# Fitting a minibinder to a bacterial nucleotidyl transferase domain

The binder covers a patch of strands and flanking helices where hydrophobic side chains lie beside charged ones. This surface belongs to a bacterial polymerase nucleotidyl transferase domain-containing protein, and the binder is a helical protein of 80 residues. All structures and binding outcomes here are computed predictions, not measurements.

Target sequence: MVSNKNDIIMFLQTHKDEMAQRFGVVSVGLFGSYARGEAREDSDIDIAIEIRSKKKSLGNFLGIRRYLEQQLGKTVDLGIESTLKPLAREMVAKEIIHV

Starting binder: SKAFFLVTLVTLAVEDMGDDSEDTQKLLEKLQISKKARKLLKKIAKRLMKENPDEEAVAKQAFKELLKEFKKWLKKKPNQ

Here is the predicted structure of the unmutated complex.
């Protein structure tokens, strides 16, 4: 079970190729309270991804979320960055740490 | 963050259903800016998960139900 920013970043870095091969993930980043160093024990992990268009589906997206939750041992608030309107995307971009 | 997941989820559900209607796009936009709309969608989804715990099916059906209510609202108030 991961407990801080560095644990999460290391996991994402180590598993980036698997996520690309298995789910079509082309980018992944950490944002929110974990990225800011403000997370509490009950904080959700905020992760933003991008997926190749041919693999961008509801089922694949939910599968990625289940995979991340199982591996990290915490609830993951997963989103696809390109679904956001520009203002919201800019807010995420200010703190996101891409791996 | 909670808005980000929900927006992603319903955007993908709408794409999966092949629904590109004007009313669907208006509702998707409203979900990005209105906490009230998001809470209503979550309430519908929570009820549907109790009946059939299939997240993919629930996401689609919850959006369909919210869209139906949204269309009724538009008919009563045709001018924005």
């Amino acid at each position: 079970m991961v407990s801080n920013k560095n644990d999460i970043i290391m996991f994402l870095q180590t598993h980036k190729d698997e996520m690309a091969q298995r789910f079509g993930v082309v980018s992944v980043g950490l944002f929110g309270s974990y990225a800011r160093g403000e997370a509490r024990e009950d904080s959700d992990i905020d992760i933003a991804i991008e997926i190749r268009s041919k693999k961008k589906s509801l089922g694949n997206f939910l599968g990625i979320r289940r995979y991340l939750e199982q591996q990290l041992g915490k609830t993951v608030d997963l989103g696809i960055e390109s679904t956001l309107k520009p203002l919201a995307r800019e807010m995420v971009a200010k703190e996101i740490i891409h791996v | 963050s909670k808005a980000f997941f929900l927006v992603t989820l319903v955007t993908l559900a709408v794409e999966d259903m092949g629904d590109d209607s004007e009313d669907t796009q208006k509702l998707l936009e409203k979900l990005q800016i209105s906490k009230k709309a998001r809470k209503l969608l979550k309430k519908i989804a929570k009820r549907l998960m109790k009946e059939n715990p299939d997240e993919e099916a629930v996401a689609k059906q919850a959006f369909k139900e919210l869209l139906k209510e949204f269309k009724k609202w538009l008919k009563k108030k045709p001018n924005q």

Each variant is made from the best design so far and compared with it. Mutated residues are always the binder's, and their contact partners are the target's.

## The first helix and its neighbors

Binder Ser1 grazes Asp46 and Asp77, while Leu12, in helix 1, rests against Lys56, Leu58, Phe61 and Ile80. Does S1H/L12W weaken predicted binding?

Result: Yes, greatly. Trp12 adds Ser57 and His1 stays peripheral, but binder Thr8 loses its packing with target Thr83. The bulky ring may shift the helix, though neither mutation is tested alone.

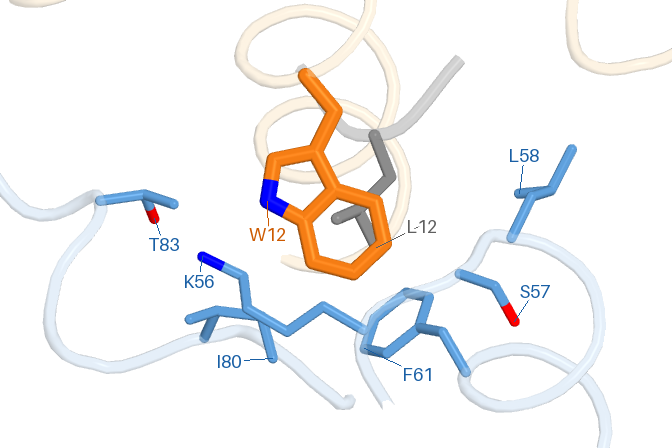
L12W, with the old side chain gray, the new one orange, and target residues including Lys56, Leu58, Phe61 and Ile80 blue. In every panel, a dashed line is a polar contact in that particular model; a bond that most other predictions lack is treated as absent in the text.

Binder Gln32, in helix 2, hydrogen-bonds to the backbone of Thr83 and Lys85. After L12H/Q32W, which also replaces that same leucine, how well is the binder expected to bind?

Result: Probably far less well. No reliable bound structure emerges, so contacts cannot explain the loss.

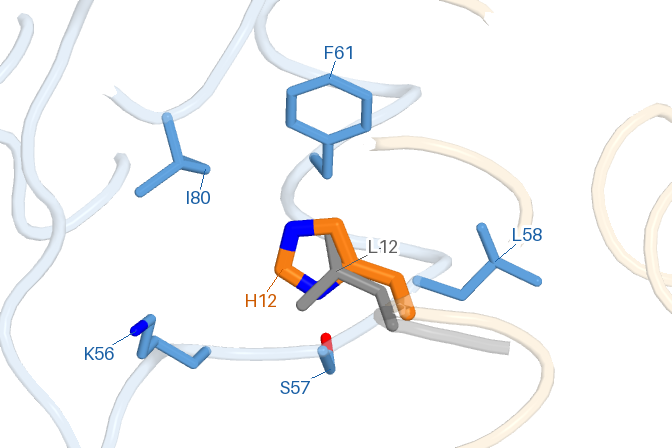
L12H beside target Lys56, Leu58, Phe61 and Ile80.

Binder Leu9, in helix 1, touches Leu58 and Leu62, and Glu29, in helix 2, touches Lys85. Imagine a variant differing only by L9A/E29K. How would its affinity compare?

Result: Predicted affinity is higher, and both mutations are carried forward. Ala9 only brushes Leu58 and Phe61, Lys29 has no lasting contact, and binder Glu55 gains a salt bridge to target Arg66. A smaller side chain may let the helices settle differently, but either mutation could be responsible.

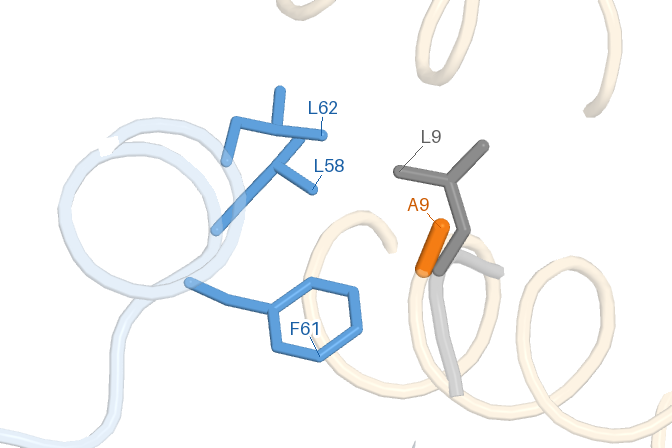
L9A beside target Leu58, Phe61 and Leu62.

Binder Phe5, in helix 1, lies against Phe61, Leu62 and Arg65, and Gln32 still bonds to the Thr83 backbone. Does F5I/Q32W weaken modelled binding?

Result: Yes, severely. Ile5 reaches Leu78 but misses Leu62, and Trp32 trades the hydrogen bond for packing along Leu84, Lys85 and Ala88. Binder Thr8 also loses its bond to the target's Ile80 backbone. The new contacts apparently cannot compensate.

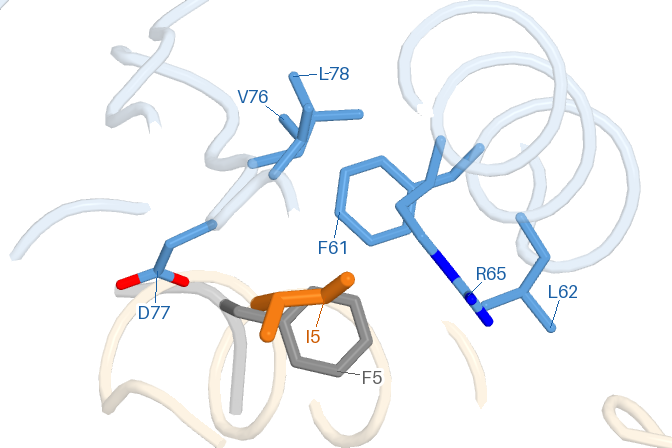
F5I near target Phe61, Leu62, Arg65 and Leu78.

## Around target Leu58 and Phe61

Binder Leu12 now touches Lys56, Ser57, Leu58 and Phe61. After L12I, how well does the design bind?

Result: Less well, by prediction. Ile12 keeps these partners except Lys56. Since both side chains are hydrophobic and equal in size, branching next to the backbone probably fits less well.

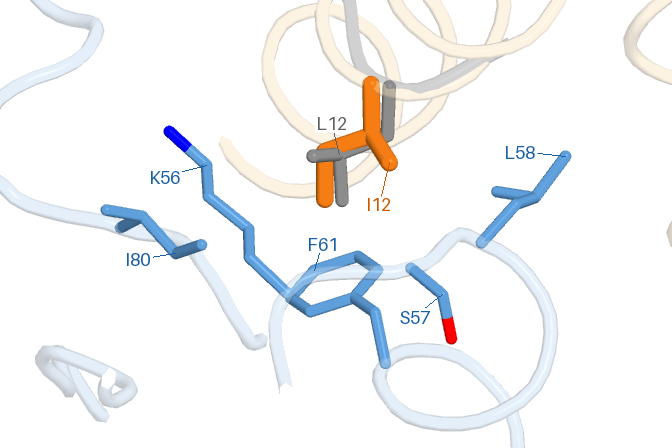
L12I among target Lys56, Ser57, Leu58 and Phe61.

Binder Lys60, in helix 4, leans on Leu58. Suppose K60G is the only change. How would affinity compare?

Result: Computed affinity is lower. Gly60 makes no stable contact, suggesting that lysine's hydrocarbon stem helps cover Leu58. Glycine may also loosen the helix.

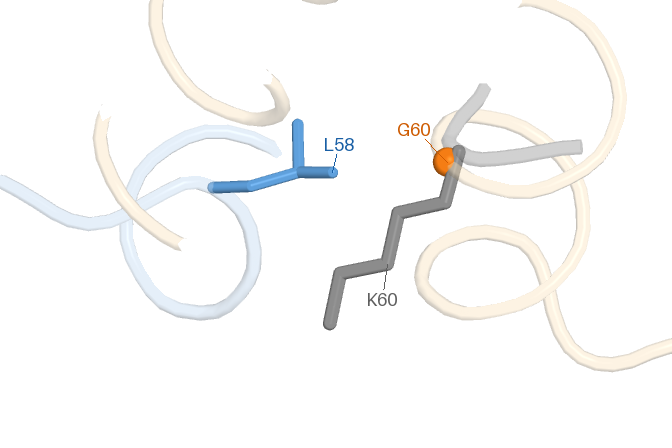
K60G next to target Leu58.

Binder Asp16, in helix 1, skims Ser57 and Leu58, while Phe5 meets Phe61, Leu62 and Arg65. Is F5Q/D16A predicted to weaken binding?

Result: Yes, by a wide margin. Gln5 bonds to the Leu78 backbone but loses Leu62, and Ala16 has no lasting partner. A polar amide is probably a poor substitute for the ring, although D16A may contribute.

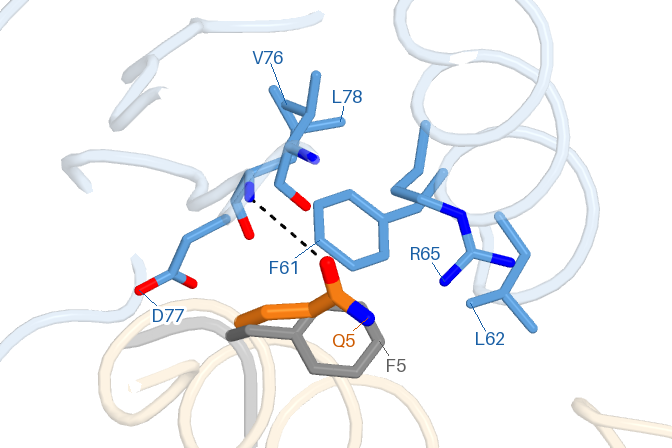
F5Q near target Phe61, Leu62, Arg65 and Leu78.

Binder Thr8, in helix 1, sits against Phe61 and Ile80 and hydrogen-bonds to Thr83 and the Ile80 backbone. Ser1 grazes Asp77. After S1Y/T8K, how does binding fare?

Result: It is predicted to be much weaker, and the binder cannot be placed with confidence. A long, charged lysine may not fit threonine's niche, but there are no contacts to confirm this or exclude Tyr1.

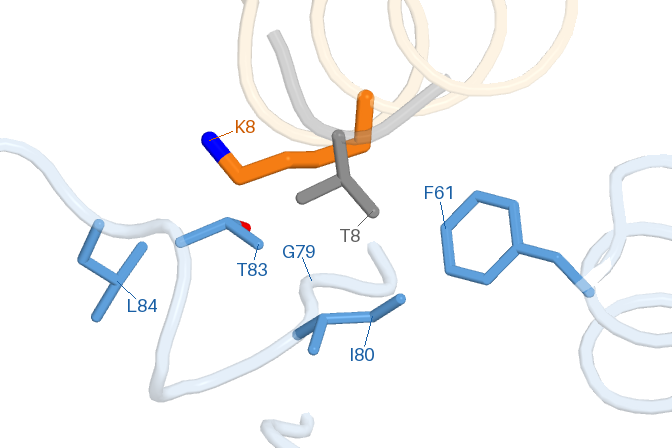
T8K beside target Phe61, Ile80 and Thr83.

## The charged rim and positions beyond it

Binder Lys2, in the N-terminal loop, forms a salt bridge with Asp44 and touches Asp77. Phe5 covers Phe61, Leu62 and Arg65. Picture a K2N/F5E variant. How would its affinity compare?

Result: Lower affinity is expected. The Asn2 backbone bonds to Asp77, but the Asp44 bridge is gone. Glu5 pairs with Arg65, yet loses Leu62 and approaches the negative Asp77. Repulsion and lost contacts may outweigh the new bonds.

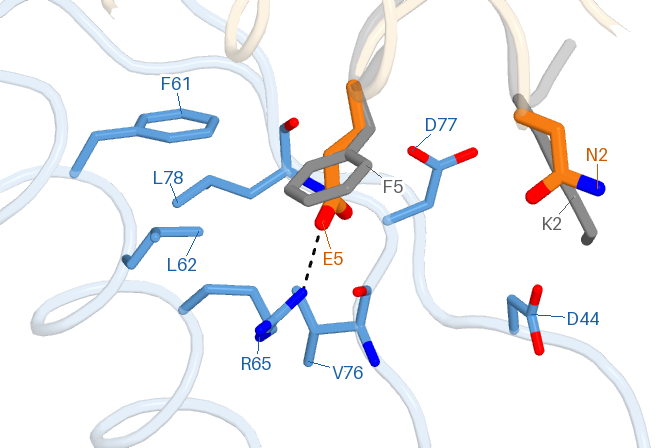
K2N/F5E near target Asp44, Phe61, Arg65 and Asp77.

Does K2Q alone, which removes binder Lys2's salt bridge to Asp44, weaken predicted binding?

Result: No, it strengthens it in the model, and K2Q is kept. Gln2 hydrogen-bonds to Asp44 and Arg65, and the backbones of binder Ala3 and Phe4 gain bonds to target Asp77. A neutral side chain may suit this mix of charges better.

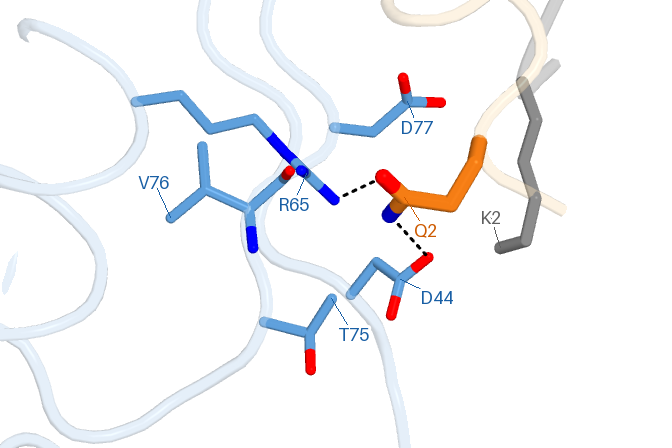
K2Q among target Asp44, Arg65 and Asp77.

Binder Val14, in helix 1, and Ala45, in helix 3, make no sustained target contact. After V14A/A45Y, how well is the design expected to bind?

Result: Probably better, and both mutations are retained. Neither new residue engages the target, but binder Asp16 and Ala59 gain contacts with target Leu58. The effect seems indirect, perhaps through helix packing, and cannot be assigned to either mutation.

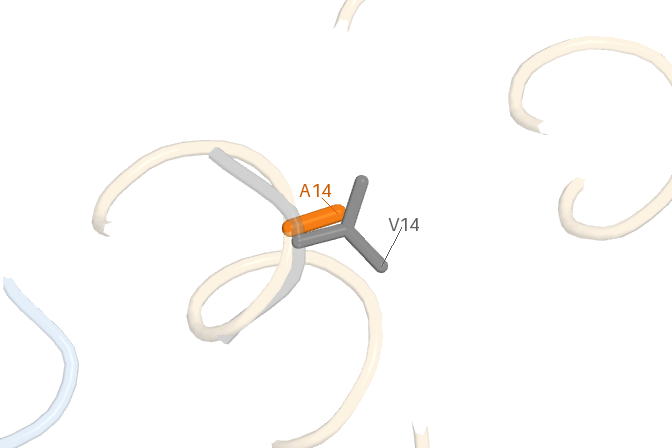
V14A, with no target residue close enough to draw.

In binder helix 4, Glu55 touches Leu62 and forms salt bridges with Arg65 and Arg66, while Glu56 touches Leu58. Imagine shortening both through E55D/E56D. How would affinity compare?

Result: Predicted affinity is roughly unchanged, and the glutamates stay. The aspartates preserve these contacts except the Arg65 bridge, which appears dispensable.

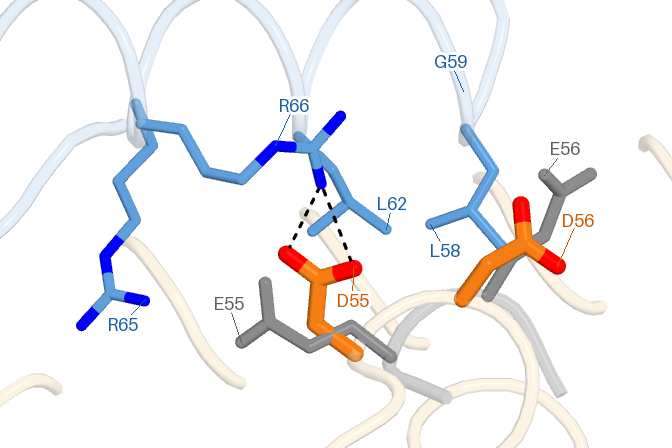
E55D/E56D facing target Leu58, Leu62, Arg65 and Arg66.

## The hydrophobic face of helix 1

Binder Leu12 nestles among Lys56, Leu58, Phe61 and Ile80, and Ala13 just reaches Leu58. Does L12F/A13L weaken computed binding?

Result: Yes, sharply. Phe12 adds Ser57 and Leu13 presses against Leu58, but binder Gln2, Asp16 and Glu55 each lose packing. The combined bulk may push other parts of the binder away.

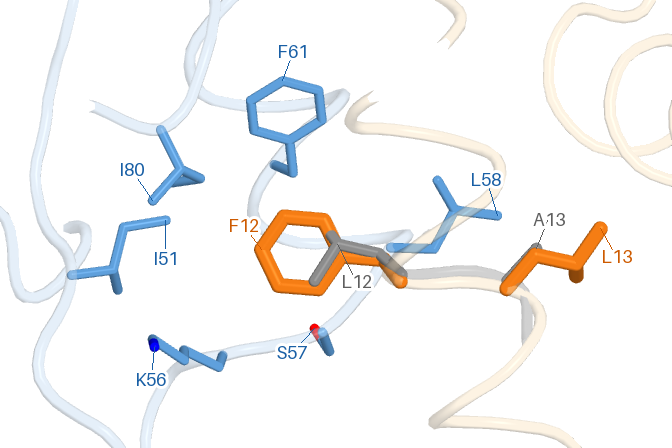
L12F/A13L beside target Ser57, Leu58, Phe61 and Ile80.

Binder Phe4 contacts Phe31, Asp77, Leu84, Leu87 and Ala88, whereas binder Lys77, in a loop, has no regular partner. After F4I/K77N, how well does the design bind?

Result: About as well as before, by prediction, and the variant is not adopted. Ile4 retains only Phe31 and the backbone bond to Asp77, which may be enough.

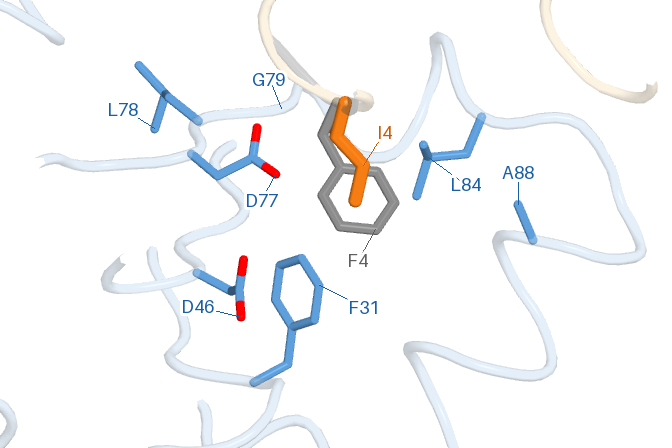
F4I near target Phe31, Asp77 and Leu84.

Binder Gln2 hydrogen-bonds to Asp44, Arg65, Val76 and Asp77, and Phe4 reaches across to Phe31 and Leu84. Consider a variant differing only by Q2G/F4A. How would its affinity compare?

Result: Modelled affinity is lower. Both small residues merely skim the target, and binder Ala3 loses its bond to target Asp77. Lost packing, lost hydrogen bonds or a more flexible terminus could each contribute.

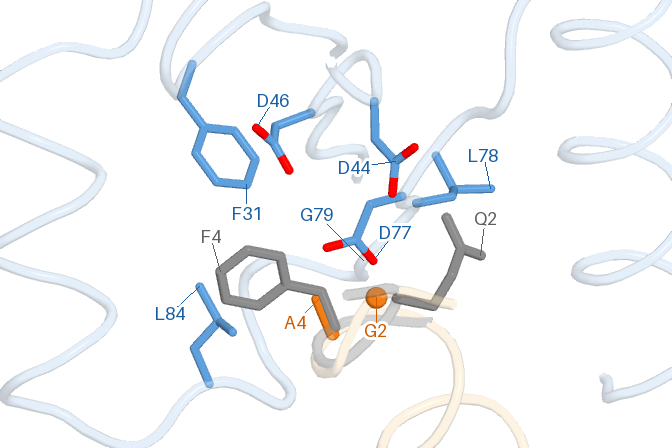
Q2G/F4A near target Phe31, Asp44 and Asp77.

Binder Ile33, in helix 2, has no persistent target contact. Does F4I/I33K, which also removes the ring lying against Phe31 and Leu84, weaken binding?

Result: No, predicted binding looks unaffected, and the best design so far stands. Ile4 again holds Phe31 and the Asp77 bond, while Lys33 finds no partner. This supports the idea that position 4 need not be aromatic.

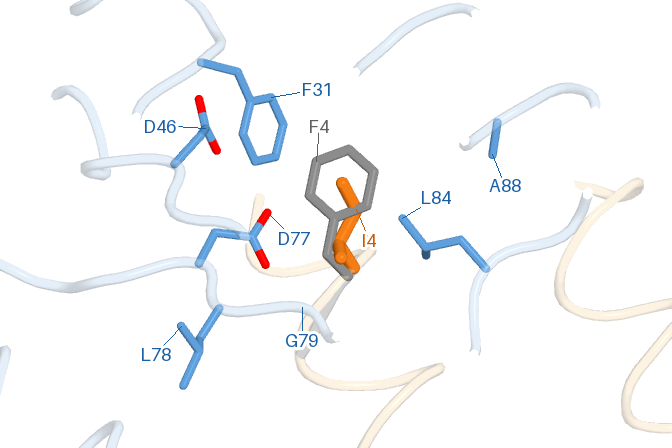
F4I beside target Phe31, Asp77, Leu84 and Ala88.

Binder Ala9 lightly touches Leu58 and Phe61, and Gln2 bonds to Asp44, Arg65, Val76 and Asp77. After Q2M/A9G, how well is the design expected to bind?

Result: Probably about as well, so neither mutation is kept. Gly9 makes the same light contacts, and Met2 lies against Thr75 and Asp77. Its packing may stand in for glutamine's hydrogen bonds.

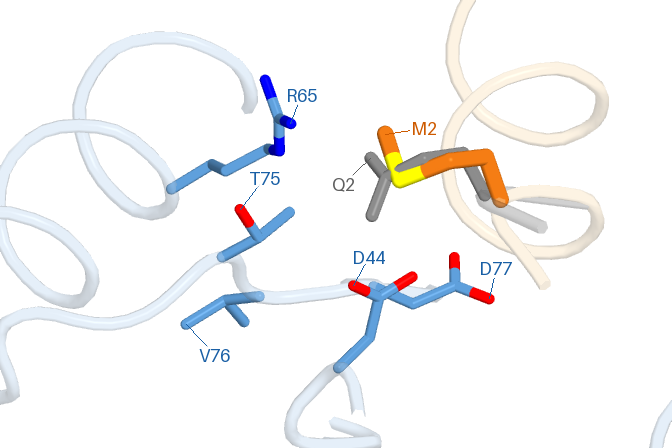
Q2M near target Asp44, Arg65, Thr75 and Asp77.

## The whole interface

The best design overall carries K2Q/L9A/V14A/E29K/A45Y. It is predicted to bind far better than the start, with a confidently modelled interface.

Final sequence: SQAFFLVTAVTLAAEDMGDDSEDTQKLLKKLQISKKARKLLKKIYKRLMKENPDEEAVAKQAFKELLKEFKKWLKKKPNQ

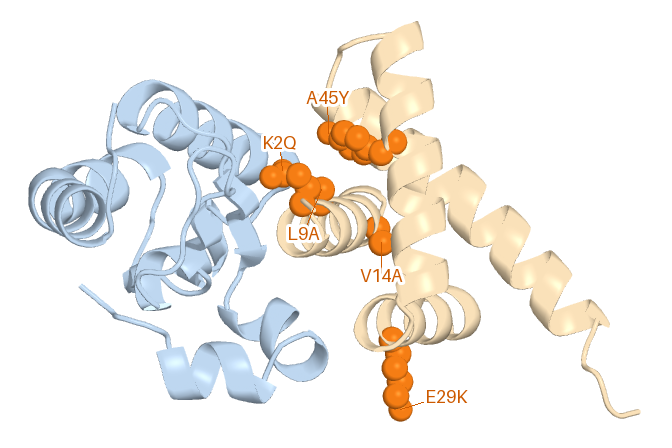
The final complex, with the target pale blue, the binder pale orange, and side chains that differ from the start as orange spheres.

The predictions favor a closely fitted helix 1, with binder Phe5, Thr8 and Leu12 gathered around target Phe61. The case for Leu12 is clearest, since even isoleucine does worse. Every replacement of Phe5 or Thr8 also loses ground, though always alongside another mutation. Position 4 accepts phenylalanine or isoleucine against target Phe31, and position 9 does well with a small residue.

At the edges, they favor an uncharged, fairly long side chain at binder position 2, backbone hydrogen bonds to target Asp77, and binder Lys60 against target Leu58. Either acidic residue serves at binder positions 55 and 56. The changes to avoid, on mostly paired evidence, are rings at position 12, polar residues at 5, lysine at 8, tryptophan at 32, glycine at 60, and trimming positions 2 and 4 together.